Target, an ABM domain-containing protein: MESARLDVLSGREEDFLAAFTEARPLIAVQPGFRSLELRRCLDEGRGSRFLLQVEWETLADHTEGFRRSAEYERWRTLLHPYYSPFPEVEHYGEPVLTA

Starting antibody Fv: VH: QVQLVQSGAEVKKPGSSVKVSCKASGGSIRKVLISWVRQAPGQGLEWMGGIILILDITNYAQKFQGRVTITADESTSTAYMELSSLRSEDTAVYYCARTGPLPSPWDLPYWGRGTLVTVSS VL: DIQMTQSPSTLSASVGDRVTITCRASEGVFEYLAWYQQKPGKAPKLLIYKASNLQSGVPSRFSGSRSGTEFTLTISSLQPDDFATYYCQQDEGFPFTFGGGTKVEIK

The two are predicted to dock like this:
């Protein structure tokens, strides 16, 4: 699972969400894509922060497959300008515990 | 045939502001990223910030946040960089540069000749 | 911010030498790294974009490569026109950042 905290330019959150909606097909067509969730931070004073979580079949489907695809340049052009700063991306395995 | 023509050299006092212009020819600036890069004498290149006009987005390096304002006027194909609260350390050549039409890699194939700004008391 | 560590800062070489310059990113930038050449009194000139793509009009003796977060600019056979300062720059995300530069001098 890919996970990233996205700090979006203050006051541009709705424009970002519209851009993300346009960008969804670009990632959804990728080999190994399983699912995507985008969540907004509820904490006071952090309404410009989002959590992106993407499930991939393999790590390489994201880190090599998507990043090398023709769709990635458009994904990048639509979304990356909204980040301040550019996010750190982390990858997680299967759950080690569930409740 | 893209050309970037910058305004002329300026001499400024500490505490004042400077506004450098960058006029583009050979196409619309609406769908490009325009960057401002400075170089102090004998020093390396330093990215200050950039603008993507079609998105109405500006982004600044943290060092210049609060002192730099980057704007653009599509009707005149001109970008501007204003740096306030000038100090002697701001003496540098200021370059504008731009990408090809987006979406594309964000490398900078087109550069202005630079504008020397000298800050002296 | 992503820091770009460029080495060496100065390099002495002779015409015909193979020259290599390295640049290391503090964080992953994938392939979004460009190389620029600058001569005294002139604006930078784009040589390589997206780590390994040669810009139009640039001689084929220039090449770029990537291994993880380490990037290399190679001049296969140094020519008199190649004595200049070289900079890498990441353009993956804002803010963009340059390496400190490598001055290539005549030996």
């Amino acid at each position: 699972m890919e996970s990233a905290r996205l700090d979006v330019l203050s006051g541009r959150e709705e424009d970002f969400l519209a851009a993300f909606t346009e960008a969804r097909p670009l990632i959804a067509v990728q080999p190994g894509f399983r699912s995507l969730e985008l969540r907004r931070c509820l904490d006071e004073g952090r309404g410009s922060r989002f959590l992106l979580q993407v499930e991939w079949e393999t790590l390489a489907d994201h880190t090599e497959g998507f990043r090398r695809s023709a769709e990635y340049e458009r994904w990048r052009t639509l979304l990356h300008p909204y980040y301040s700063p550019f996010p750190e991306v982390e990858h997680y395995g299967e759950p080690v515990l569930t409740a | 045939q893209v050309q970037l023509v910058q305004s002329g050299a300026e001499v400024k006092k500490p505490g004042s502001s400077v506004k450098v212009s960058c006029k583009a020819s050979g196409g619309s600036i609406r769908k490009v990223l325009i960057s401002w890069v400075r170089q102090a004498p004998g020093q390396g290149l330093e990215w200050m910030g950039g603008i993507i006009l079609i998105l109405d987005i500006t982004n600044y390096a943290q060092k210049f946040q609060g002192r730099v304002t980057i704007t653009a006027d599509e009707s005149t194909s001109t970008a501007y960089m204003e740096l306030s609260s000038l100090r002697s350390e701001d003496t540098a050549v200021y370059y504008c540069a731009r990408t090809g039409p987006l979406p594309s890699p964000w490398d900078l194939p087109y550069w202005g000749r630079g504008t020397l700004v000298t800050v002296s008391s | 911010d992503i820091q770009m560590t460029q080495s060496p800062s100065t390099l002495s070489a002779s015409v015909g030498d193979r020259v290599t310059i390295t640049c290391r990113a503090s964080e992953g930038v994938f392939e979004y790294l460009a190389w620029y050449q600058q001569k005294p009194g002139k604006a930078p000139k784009l040589l390589i974009y997206k780590a390994s793509n040669l810009q139009s009009g640039v001689p084929s003796r220039f090449s770029g490569s990537r291994s993880g977060t380490e990037f290399t600019l190679t001049i296969s056979s140094l020519q008199p026109d190649d004595f200049a300062t070289y900079y890498c720059q990441q353009d993956e995300g804002f803010p963009f950042t340059f390496g400190g530069g490598t001055k290539v001098e005549i030996k």

Binder residues carry HC (heavy chain) or LC (light chain) and are numbered sequentially along each chain; unprefixed residues are the target's. The site is largely helical, with flanking loops. HC CDR-H2 covers L9, R12, P81 and Y82, while HC CDR-H3 lies along the stretch from E73 to P81. The LC faces a charged patch of R67, R68, E73 and R76, with Y72 and F86 nearby. All structures and binding effects here, however plausible, are computed rather than measured.

Trial 1 is LC F30->M, in CDR-L1, where the phenylalanine rests against R67 and R68. Per the model, the edit probably leaves affinity about the same, so the starting design remains the parent. Methionine keeps R67 and trades R68 for T63, apparently an even exchange.

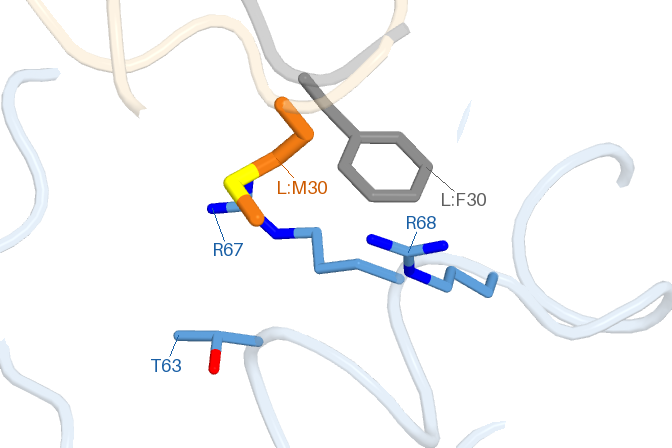
LC F30->M beside T63, R67 and R68, with the old side chain gray, the new one orange and target residues blue. The close-ups each come from a single predicted structure, whose polar contacts are dashed; the text goes by what most predictions agree on, which may be fewer bonds.

Trial 2, LC Y32->N, replaces a CDR-L1 tyrosine that lies against Y72, E73 and R76 and hydrogen-bonds to E73. When it enters the parent, predicted binding holds steady, and the edit is not kept. Asparagine only grazes R67, Y72 and R76, but a new salt bridge from LC D91 to R76 may compensate.

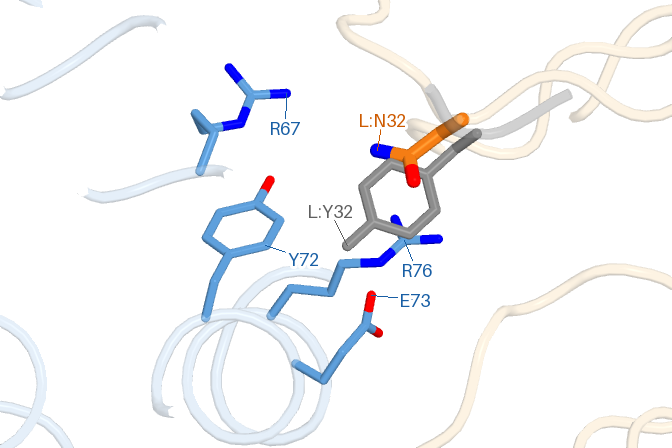
LC Y32->N with R67, Y72, E73 and R76.

Trial 3 is HC L55->F/HC D107->G/LC F30->Y. The leucine touches P81 and has a backbone hydrogen bond with R12, the CDR-H3 aspartate has no lasting contact, and the phenylalanine meets R67 and R68. The variant is predicted to bind about as well, and the parent stands. HC F55 keeps the R12 bond but shifts to T77 and L78, HC G107 stays off the target, and LC Y30 meets T63 and R67. Packing seems merely redistributed.

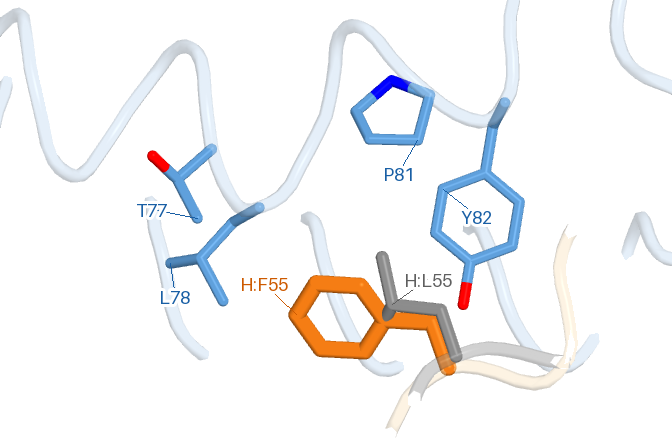
HC L55->F with T77, L78, P81 and Y82.

Trial 4, HC W106->F, changes a CDR-H3 tryptophan lying on R76, H80 and P81. Introduced into the binder, it improves computed affinity, and the variant becomes the parent. Phenylalanine retains only R76, but HC N59 now hydrogen-bonds to the P81 backbone. LC E92 gains a bond to Y72, and its backbone bond moves from R76 to H80. The smaller aromatic ring may let its neighbors settle closer.

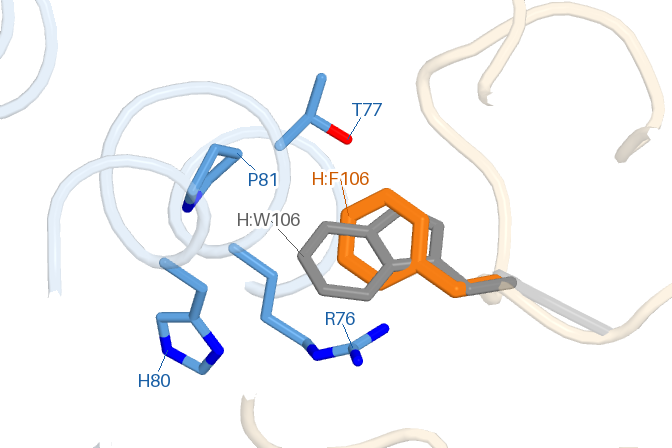
HC W106->F with R76, T77, H80 and P81.

Trial 5 is LC F30->T/LC Y32->F/LC D91->Q. The aromatics cover R67, R68, Y72, E73 and R76, and the CDR-L3 aspartate has a backbone bond with R76. If the binder takes these edits, the complex is expected to form far less readily, so they are dropped. The backbone bond survives, but LC T30 misses R68 and LC F32 cannot hydrogen-bond to E73. HC P103 and HC P105 also leave E73, and HC N59 releases P81. The disturbance seems to span both chains, with no single edit isolated.

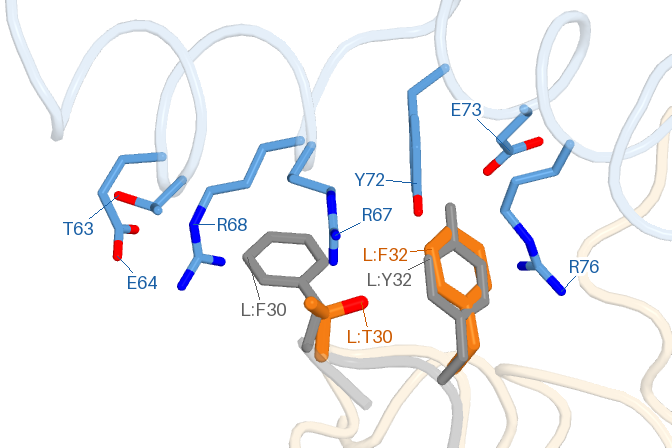
LC F30->T/LC Y32->F with R67, R68, Y72, E73 and R76.

Trial 6 is LC E92->Y. This CDR-L3 glutamate forms a salt bridge with R76, hydrogen-bonds to Y72, has a backbone bond with H80 and touches F86. Per the model, the edit probably lowers affinity, and the parent stands. Tyrosine bonds to R67, makes a backbone bond with R76 and lies on H80 and F86, which apparently cannot replace a negative charge among arginines.

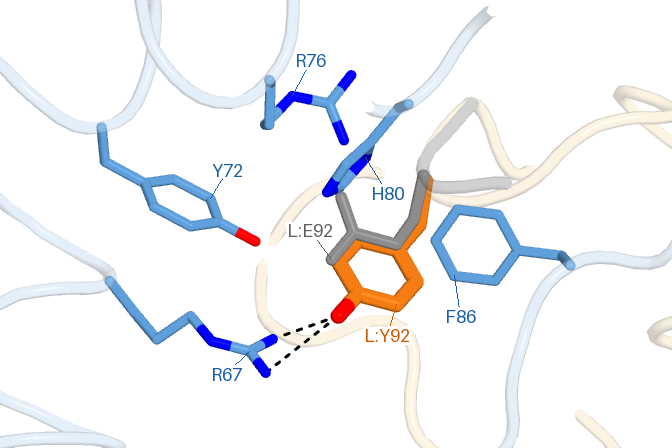
LC E92->Y with R67, Y72, R76, H80 and F86.

Trial 7 is HC I57->Q/HC F106->L/LC G93->S. The isoleucine sits on P81 and Y82, the phenylalanine on R76, and the glycine just brushes F86. When these edits enter the parent, predicted binding declines sharply, and none is kept. The binder cannot be placed reliably, so there are no contacts to explain the loss.

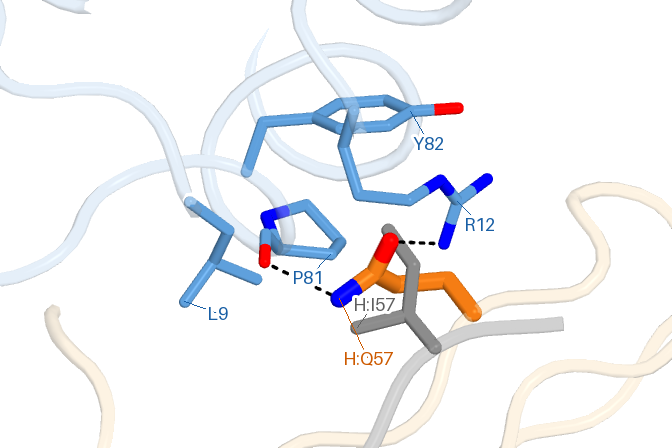
HC I57->Q with L9, R12, P81 and Y82.

Trial 8, LC Y32->D, replaces the tyrosine on Y72, E73 and R76. The variant is predicted to bind worse and is set aside. Aspartate forms salt bridges with R67 and R76 and bonds to Y72, but leaves E73. LC K50 ends up near the like-charged R76, and HC N59 loses P81. Since asparagine is tolerated in the earlier parent, the added charge may matter more than the missing ring.

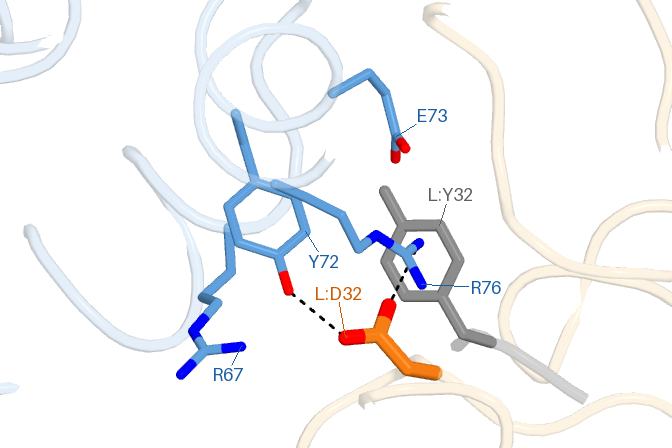
LC Y32->D with R67, Y72, E73 and R76.

Trial 9, HC N59->R, changes the CDR-H2 asparagine bonded to the P81 backbone. Introduced into the binder, it gives better modelled affinity and is carried forward. Arginine keeps that bond, adds another to the Y83 backbone and lies against L9. Its length and hydrogen-bond donors probably suit the backbone carbonyls here.

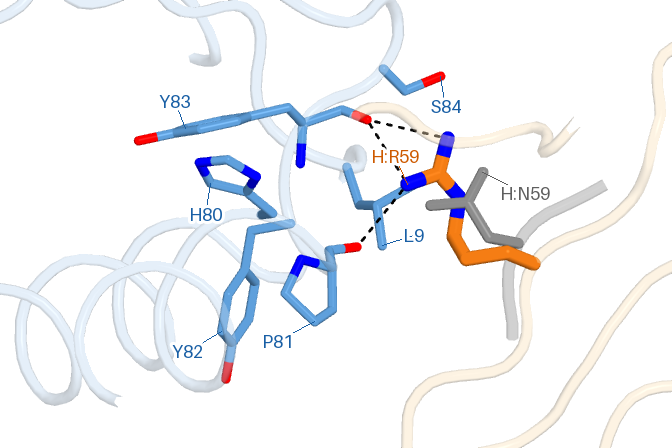
HC N59->R with L9, P81, Y83 and S84.

Trial 10 is LC F30->Y, at the ring contacting R67 and R68. If the binder takes this edit, the complex is expected to form less readily, so the parent stands. Tyrosine keeps only R67, which also gains a salt bridge from LC E92. Methionine also gives up R68, without penalty, so the contacts leave this decline unexplained.

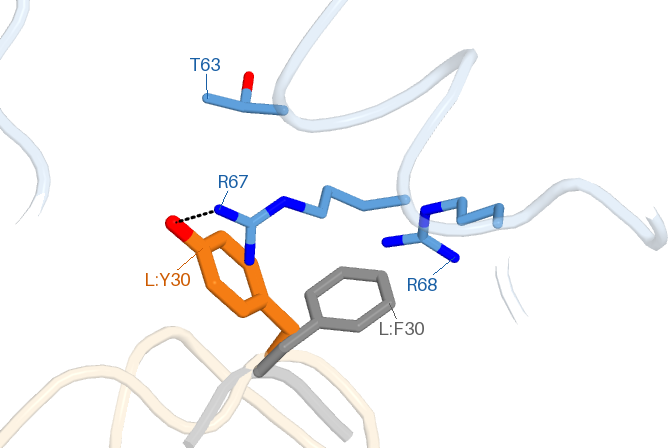
LC F30->Y with T63, R67 and R68.

Trial 11 is HC I52->V/HC R59->V/LC F30->W. The isoleucine touches P81, the arginine holds L9, P81 and Y83, and the phenylalanine meets R67 and R68. Per the model, the set probably lowers affinity greatly, and it is dropped. Both valines scarcely reach P81, while tryptophan lies on T63 and R67. A weaker CDR-H2 grip is a plausible cause, though the edits are not separated.

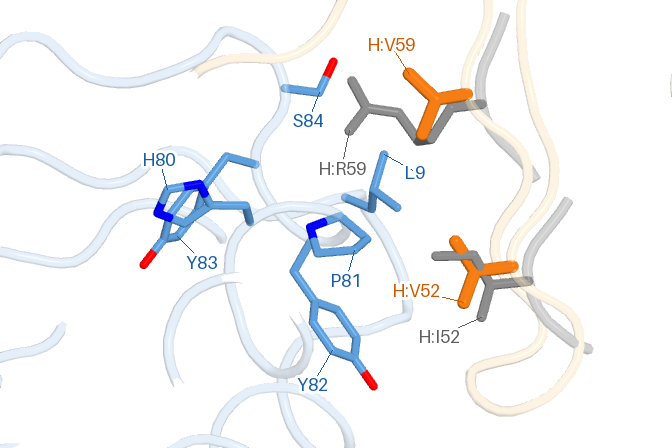
HC I52->V/HC R59->V with L9, P81, Y82 and Y83.

Trial 12 repeats LC Y32->D, now with HC R59 present; the tyrosine still contacts Y72, E73 and R76. When the edit enters this parent, computed binding declines, and it is not kept. Aspartate pairs with R76 but sits near E73, and LC F30 slips from R68 to T63. Repulsion from E73, where there was a hydrogen bond, may outweigh the salt bridge.

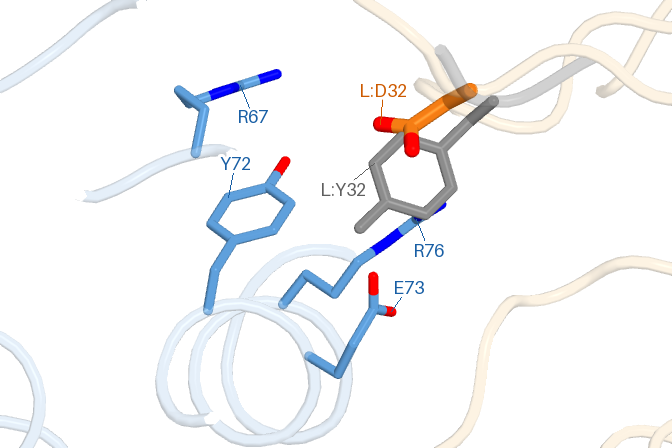
LC Y32->D with R67, Y72, E73 and R76.

Trial 13 repeats LC E92->Y, at the glutamate engaging Y72, R76, H80 and F86. The variant is predicted to bind worse, and the parent stands. Tyrosine makes the same contacts as in trial 6, and in both trials LC F30 loses R68. The missing charge is again a likely cost.

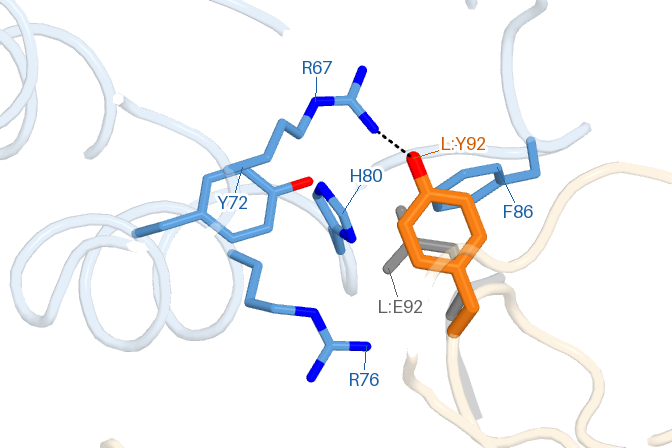
LC E92->Y with R67, Y72, R76, H80 and F86.

Trial 14 is LC F30->Y/LC E31->Y/LC Y32->D. The phenylalanine rests on R67 and R68, the glutamate pairs with R68, and the tyrosine covers Y72, E73 and R76. Introduced together, the edits improve predicted affinity and give the new parent. LC Y30 lies on H62, T63 and R67, while LC Y31 rests on E64 and R68 and hydrogen-bonds to E64. LC D32 bonds to Y72 and pairs with R76, both of which LC E92 gives up, though the aspartate remains near E73. LC K50 gains a bond to the R67 backbone, and framework LC R66 no longer crowds the like-charged R68.

LC F30->Y and LC Y32->D each hurt this same parent alone, so their effects depend on context. The loop may reseat as a unit toward H62, T63 and E64. LC E31->Y is never tried alone and cannot take sole credit.

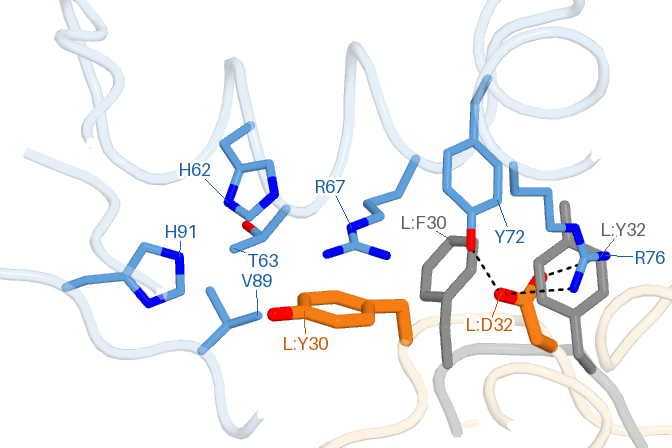
LC F30->Y/LC Y32->D with H62, T63, R67, Y72 and R76.

Trial 15 is HC I57->F/HC S104->H/LC E92->Q. The isoleucine covers L9, P81 and Y82, and the serine skims E73 and T77. The glutamate now pairs with R67 while contacting H80 and F86. If the binder takes these edits, the complex is expected to form less readily, so they are dropped. HC F57 adds R12 and HC H104 stays peripheral, while HC I52 loses P81 and HC F106 loses T77. LC Q92 lacks the salt bridge. Either lost charge or added bulk could be responsible.

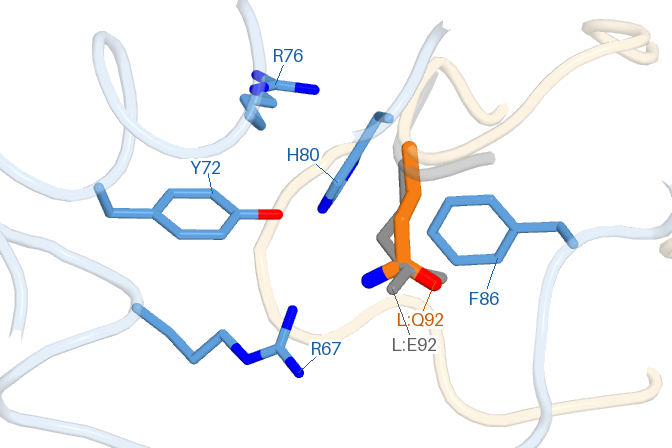
LC E92->Q with R67, Y72, R76, H80 and F86.

Trial 16, LC L33->V, changes a CDR-L1 residue with no persistent target contact. Per the model, it probably has little effect on affinity, and the parent stands. LC E92 regains Y72 and LC D32 loses its packing against R76. Valine itself stays off the target, which likely explains the tolerance.

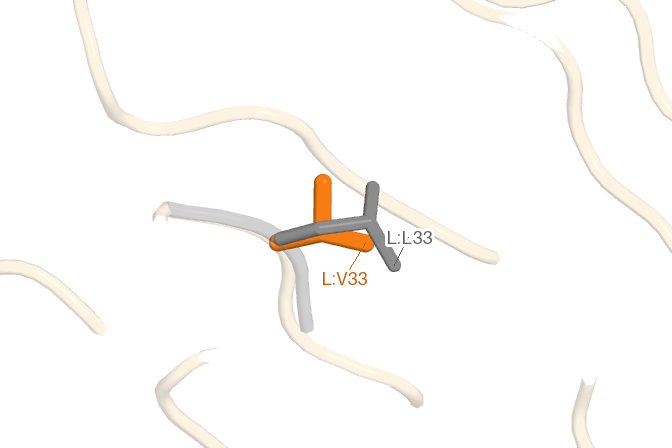
LC L33->V, with no target residue near enough to draw.

Trial 17 is LC Y31->W/LC G93->S/LC F94->D. The tyrosine engages E64 and R68, the glycine brushes F86, and the phenylalanine lies on H80 and P81. When these edits enter the parent, predicted binding declines steeply, and none is kept. Tryptophan preserves the tyrosine's contacts, LC S93 and LC D94 settle on F86, and HC R59 loses L9. Uncovering H80 and P81 may be the cost, though LC G93->S, also present in trial 7, cannot be excluded.

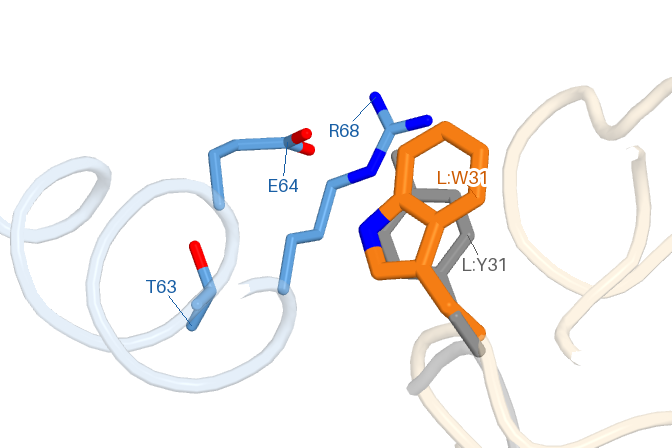
LC Y31->W with T63, E64 and R68.

The best design comes from trial 14 and is predicted to bind far better than the start, with a confidently modelled interface. It carries HC N59->R/HC W106->F/LC F30->Y/LC E31->Y/LC Y32->D.

Final sequence: VH: QVQLVQSGAEVKKPGSSVKVSCKASGGSIRKVLISWVRQAPGQGLEWMGGIILILDITRYAQKFQGRVTITADESTSTAYMELSSLRSEDTAVYYCARTGPLPSPFDLPYWGRGTLVTVSS VL: DIQMTQSPSTLSASVGDRVTITCRASEGVYYDLAWYQQKPGKAPKLLIYKASNLQSGVPSRFSGSRSGTEFTLTISSLQPDDFATYYCQQDEGFPFTFGGGTKVEIK

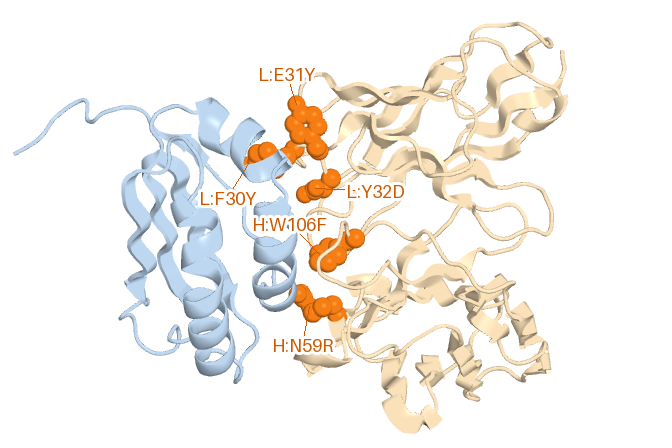
The whole final complex, target pale blue and binder pale orange, with side chains that differ from the start as orange spheres.

For this target, the predictions favor nonpolar cover around P81, supplied by HC I52, HC L55, HC I57 and LC F94. Single edits support a long hydrogen-bond donor, arginine, at HC 59 to reach the P81 and Y83 backbone, and phenylalanine over tryptophan at HC 106 beside R76. On the charged patch, the predictions favor an acid at LC 92 near R67 and R76. They also favor LC Y30, LC Y31 and LC D32 as a set, with the rings against the helix from H62 to R68 and the aspartate joining LC D91 at R76.

They disfavor tyrosine at LC 92, and LC Y30 or LC D32 introduced alone. On the weaker evidence of combined edits, they also argue against shortening HC I52 and HC R59, or putting polar side chains at HC 57 and LC 94, where the binder covers P81.